# Shaping an antibody against ErpA

A glutamine on a helix of ErpA, the iron-sulfur cluster insertion protein of Hydrogenovibrio crunogenus, takes hydrogen bonds from both chains of the antibody fragment we start with. Every structure and binding outcome here is computed, not measured.

The target: MSEMPTPVNFTEAAASKVSGLIQDEGNPELKLRVYITGGGCSGFQYGFTFDESQAEDDTVVEKDGVKLMIDPMSFQYLMGAKIDYLEDLQGARFVIENPNASTTCGCGSSFGV

The starting antibody: VH: QVQLQESGPGLVKPSETLSLTCTVSGFSITDTLLHWVRQAPGKGLEWLGVIFGDQYTDYNTPFTSRLTISVDTSKNQFSLKLSSVTAADTAVYYCARQEELPLLHWGQGTLVTVSS VL: EIVLTQSPDFQSVTPKEKVTITCRASQSVSFLLHWYQQKPDQSPKLLIKHADELESGIPSRFSGSGSGTDFTLTINSLEAEDAATYYCQQSLHIKSTFGQGTKLEIK

H: and L: mark the heavy and light chains, each numbered sequentially; unprefixed residues belong to ErpA. The glutamine is Q76, and its partners are H:Q98 and the backbone of L:S91. Nearby, H:L101 rests against M73, Q76 and Y77, while H:F52 and H:Y56 cover M79 in the adjoining loop. Each trial swaps residues in the baseline, the best design so far.

1. What do H:F52Y, H:D58S, L:L92Y and L:I94L do to predicted binding? Little, so the baseline stays. In CDR-H2, H:Y52 adds hydrogen bonds to N100 and the M79 backbone, and in CDR-L3, L:Y92 settles against P72. L:L94 still meets Q76, and H:S58 has no steady partner. The extra bonds bring no net gain.

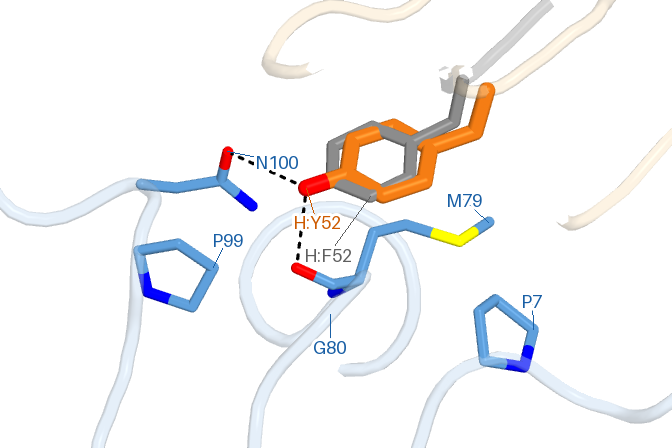
H:F52Y, with the old side chain gray, the new one orange, and target residues including M79 and N100 blue. Dashes in these pictures mark polar contacts in a single prediction; some don't hold up in repeat predictions, and the text doesn't count them.

2. Is the variant with H:F52Y and L:K95R predicted to bind more strongly? No, it is equivalent and is not kept. The tyrosine makes the same hydrogen bonds, while L:R95 only grazes M1. Burying a hydroxyl means taking it from water, which may offset the benefit.

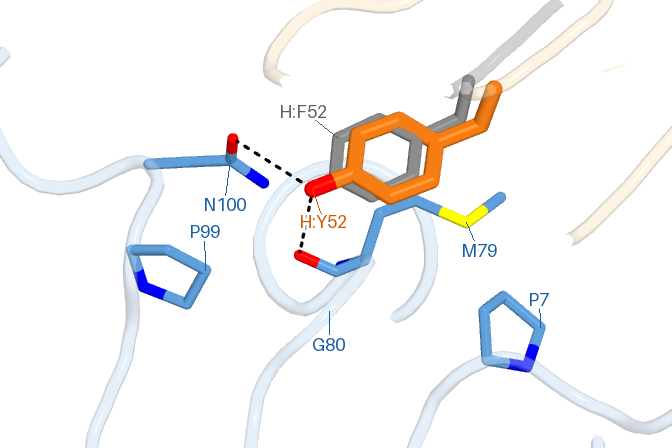
H:F52Y beside M79, G80 and N100.

3. Are H:T57V and H:Q98M bad news for modelled binding? Yes, very bad, and both are dropped. H:T57 has no steady contact to lose, but methionine cannot reproduce the amide hydrogen bonding of H:Q98 in CDR-H3. Losing that link to Q76 is a plausible cause, though no reliable complex emerges to check.

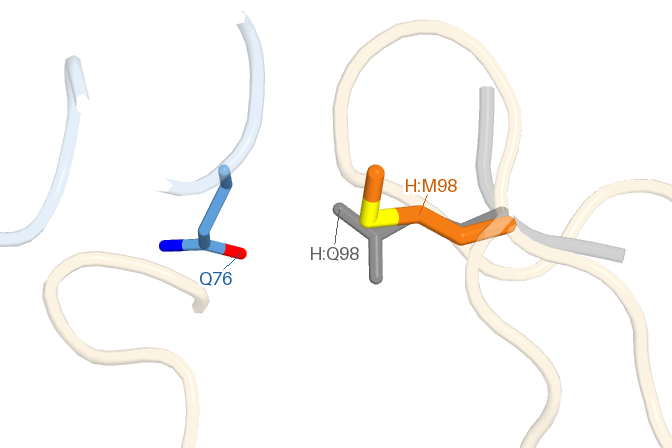
H:Q98M next to Q76.

4. Do H:L101Y and L:L32M make a better or a worse predicted binder? A far worse one, so the baseline holds. Both original leucines touch M73, and H:L101 also meets Q76 and Y77. A tyrosine may be too bulky against this helix, but the variant's placement is uncertain and neither swap is tested alone.

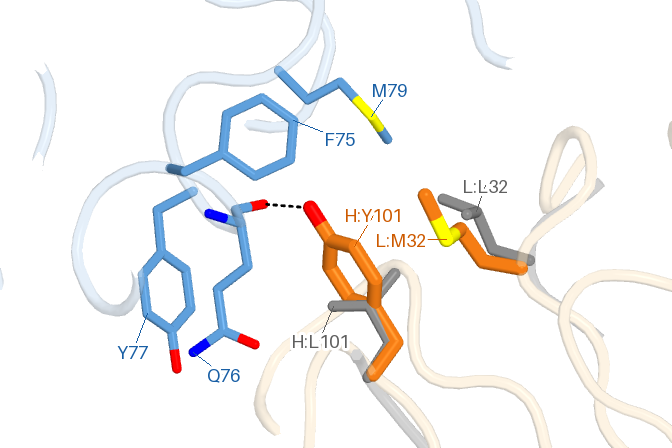
H:L101Y and L:L32M near Q76 and Y77, with the old binder overlaid on the new pose.

5. How do H:D31N and L:L92Y affect predicted binding? They improve it, and both join the baseline. In CDR-H1, an aspartate that skims N100 becomes a neutral asparagine resting on P99. L:Y92 replaces glancing leucine contacts with packing against P72 and a hydrogen bond to D57. Aromatic rings suit proline, but this swap also appears in the tie of trial 1, so it cannot take sole credit.

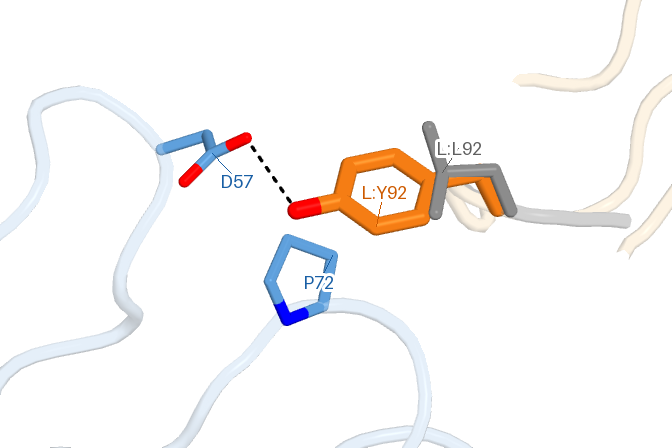
L:L92Y with D57 and P72.

6. Is a variant carrying H:G53L, H:D54M, H:Q55I and H:E100M expected to bind more strongly? No, far more weakly, and it is discarded. The original residues at most brush ErpA, and the variant has no dependable pose, so contacts explain little. Replacing glycine and its polar neighbours may distort CDR-H2.

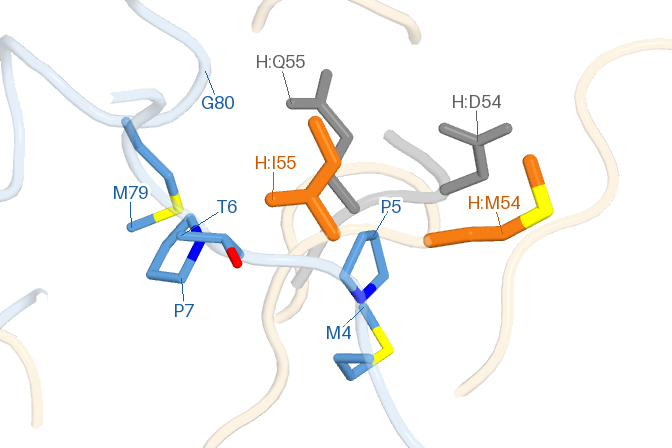
H:Q55I and H:D54M near M4, P5 and P7.

7. Do H:L104A and L:I94L hurt computed binding? They neither hurt nor help, and the baseline stays. Neither residue at H:104 has a steady target contact. L:L94 keeps Q76 but lets go of M79, a change the interface appears to tolerate.

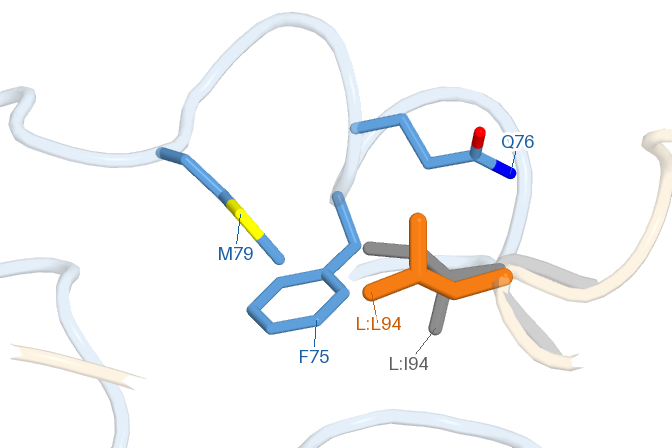
L:I94L beside F75, Q76 and M79.

8. Is the antibody predicted to be better or worse with H:N31Y, H:L33Q, H:E100V and H:L101V? Much worse, so none is kept. H:L33, which lies against Q76 and M79, turns polar, and the helix-facing H:L101 is shortened. Lost hydrophobic packing is a reasonable guess, with no trustworthy structure to confirm it.

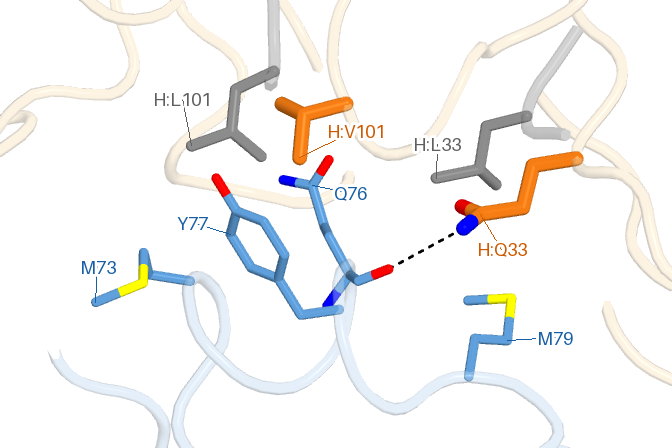
H:L101V and H:L33Q around M73, Q76, Y77 and M79.

9. What happens to predicted binding with H:F52Y and L:L32A? It improves, and both are carried forward. H:Y52 again bonds to the M79 backbone, the smaller L:A32 in CDR-L1 eases off M73, and H:E100 now lies against F44, Y77 and V113. Since H:F52Y features in two earlier ties, the gain may depend on the alanine or on the changed baseline.

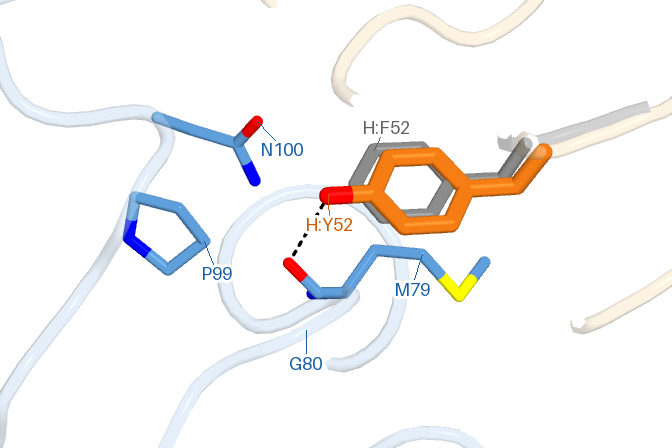
H:F52Y among M79, G80, P99 and N100.

10. Do H:I29V and H:Q55L give a stronger modelled binder? No, an equivalent one, leaving the baseline unchanged. H:V29 has no steady partner. H:L55 firms up faint contacts with P5 and P7, but H:Y56 loses P7, so one contact may simply replace another.

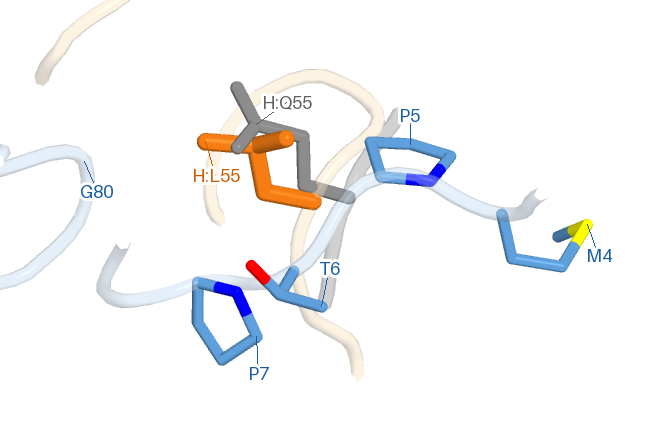
H:Q55L alongside P5 and P7.

11. Are H:L101G and L:S91E bad news for predicted binding? Yes, and they are set aside. L:E91 preserves the bond to Q76, which comes from the antibody's backbone. Glycine gives up the leucine's packing across M73, Q76 and Y77, leaving only a faint touch on Y77. That loss is the likelier cause.

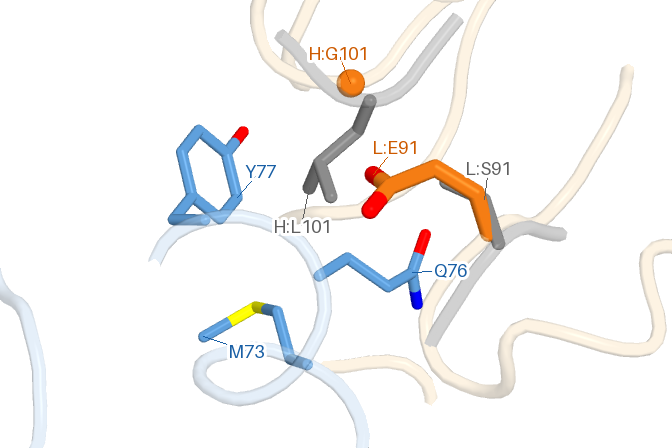
H:L101G and L:S91E facing M73, Q76 and Y77.

12. Do H:L33H, H:E100W, L:F31I and L:H93Y make a better or a worse computed binder? A worse one, so the baseline stands. H:W100 spreads over Y77, N100, A101, F111 and V113, and L:Y93 bonds to D57. However, L:I31 loses M73, and H:H33 puts a polar ring against Q76 and M79. The contacts single out no culprit.

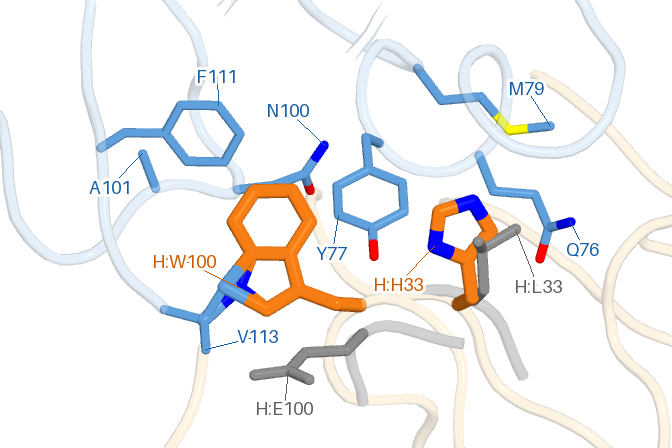
H:E100W and H:L33H with Q76, Y77, M79 and F111.

13. What effect do H:Y56W and L:H50Y have on predicted binding? Essentially none, and neither is kept. Tryptophan covers P7, F75 and M79 just as tyrosine does, suggesting that either ring serves. In CDR-L2, L:Y50 gains a hydrogen bond to Y77 without evident benefit.

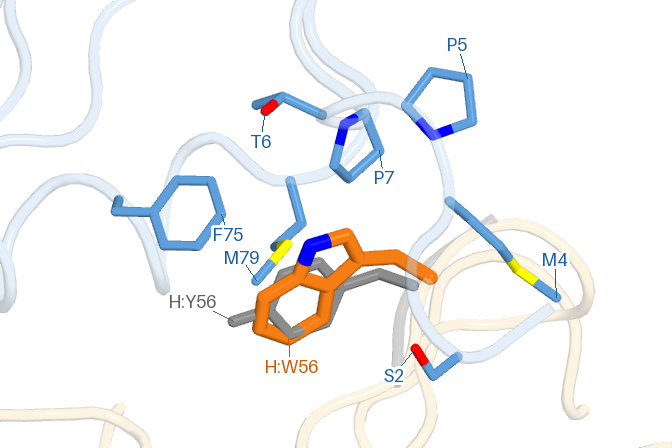
H:Y56W against P7, F75 and M79.

14. Is the variant with H:Y52I and H:Q55M expected to be stronger? No, weaker, and it is dropped. Both new side chains reach M79, but H:I52 loses G80 and the hydrogen bond to the M79 backbone. Together with the earlier phenylalanine results, this suggests that the ring at H:52 matters.

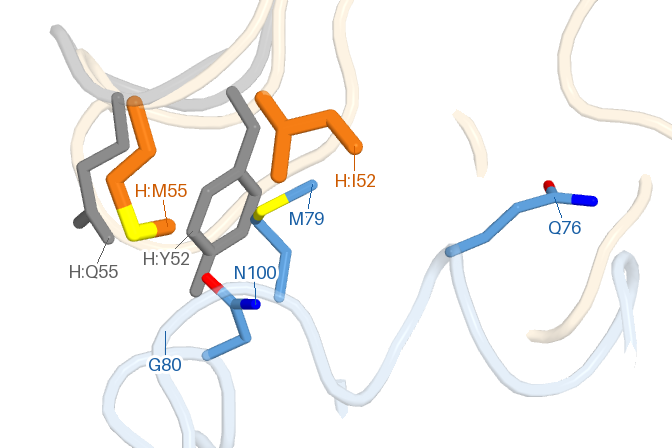
H:Y52I and H:Q55M near M79 and G80, with the old binder overlaid on the new pose.

15. Do H:Y52P and H:Y56L harm modelled binding? Yes, severely, so the baseline stays. Proline touches M79 without bonding to it, and H:L56 leaves P7, F75 and M79 for E3, M4 and P5 as the antibody shifts position. The two rings probably help hold CDR-H2 in place.

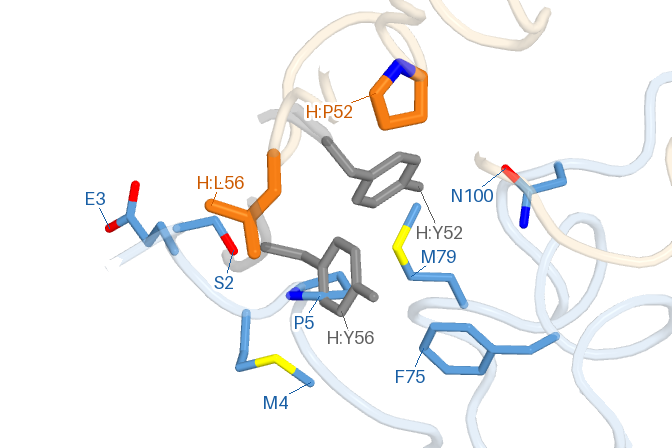
H:Y56L and H:Y52P with E3, M4, P5, F75 and M79.

16. Do H:Q55L, L:S30Y, L:F31D and L:I94L make a better or a worse predicted binder? A slightly better one, which becomes the baseline. H:L55 settles on P7, and L:L94 adds F75 to its Q76 contact. L:D31 retains only a light touch on M73, and L:Y30 has no steady partner. Both leucine swaps appear in earlier ties, so the source of this small gain is unclear.

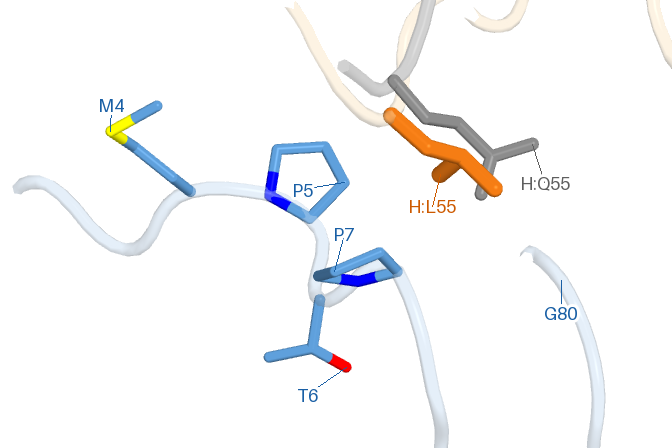
H:Q55L near P5, T6 and P7.

The best design overall carries H:D31N, H:F52Y, H:Q55L, L:S30Y, L:F31D, L:L32A, L:L92Y and L:I94L. It is predicted to bind far better than the start, with a confidently modelled interface.

Its sequence: VH: QVQLQESGPGLVKPSETLSLTCTVSGFSITNTLLHWVRQAPGKGLEWLGVIYGDLYTDYNTPFTSRLTISVDTSKNQFSLKLSSVTAADTAVYYCARQEELPLLHWGQGTLVTVSS VL: EIVLTQSPDFQSVTPKEKVTITCRASQSVYDALHWYQQKPDQSPKLLIKHADELESGIPSRFSGSGSGTDFTLTINSLEAEDAATYYCQQSYHLKSTFGQGTKLEIK

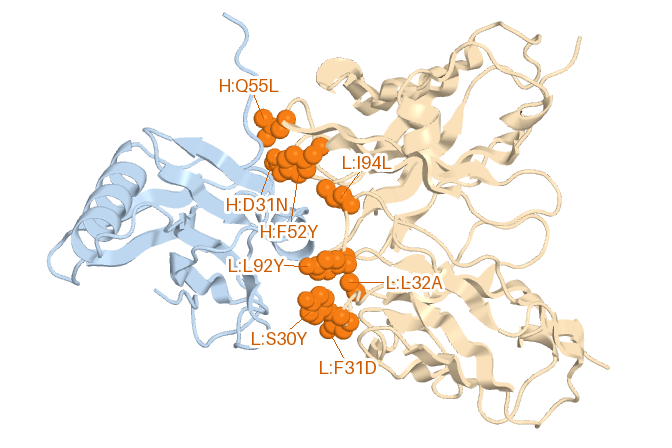
The final complex, with ErpA pale blue, the antibody pale orange, and side chains changed from the start as orange spheres.

So what does ErpA want? The predictions favor a binder that hydrogen-bonds to Q76, through H:Q98 and the backbones of L:S91 and L:Y92, and surrounds it with aliphatic side chains at H:33, H:101 and L:94. They favor aromatic rings over M79, with tyrosine at H:52 and tyrosine or tryptophan at H:56. Around P72, they favor L:Y92 for packing, next to an L:H93 that bonds to D57.

Most swaps are tested only in groups, so the cautions are inferences. The predictions argue against resizing H:L101, removing the H:Q98 amide, making H:33 polar, stripping the rings from CDR-H2, or making H:53 through H:55 hydrophobic all at once. Added hydrogen bonds and bulk do not reliably improve predicted binding, and every gain here leaves the core around Q76 and M79 in place.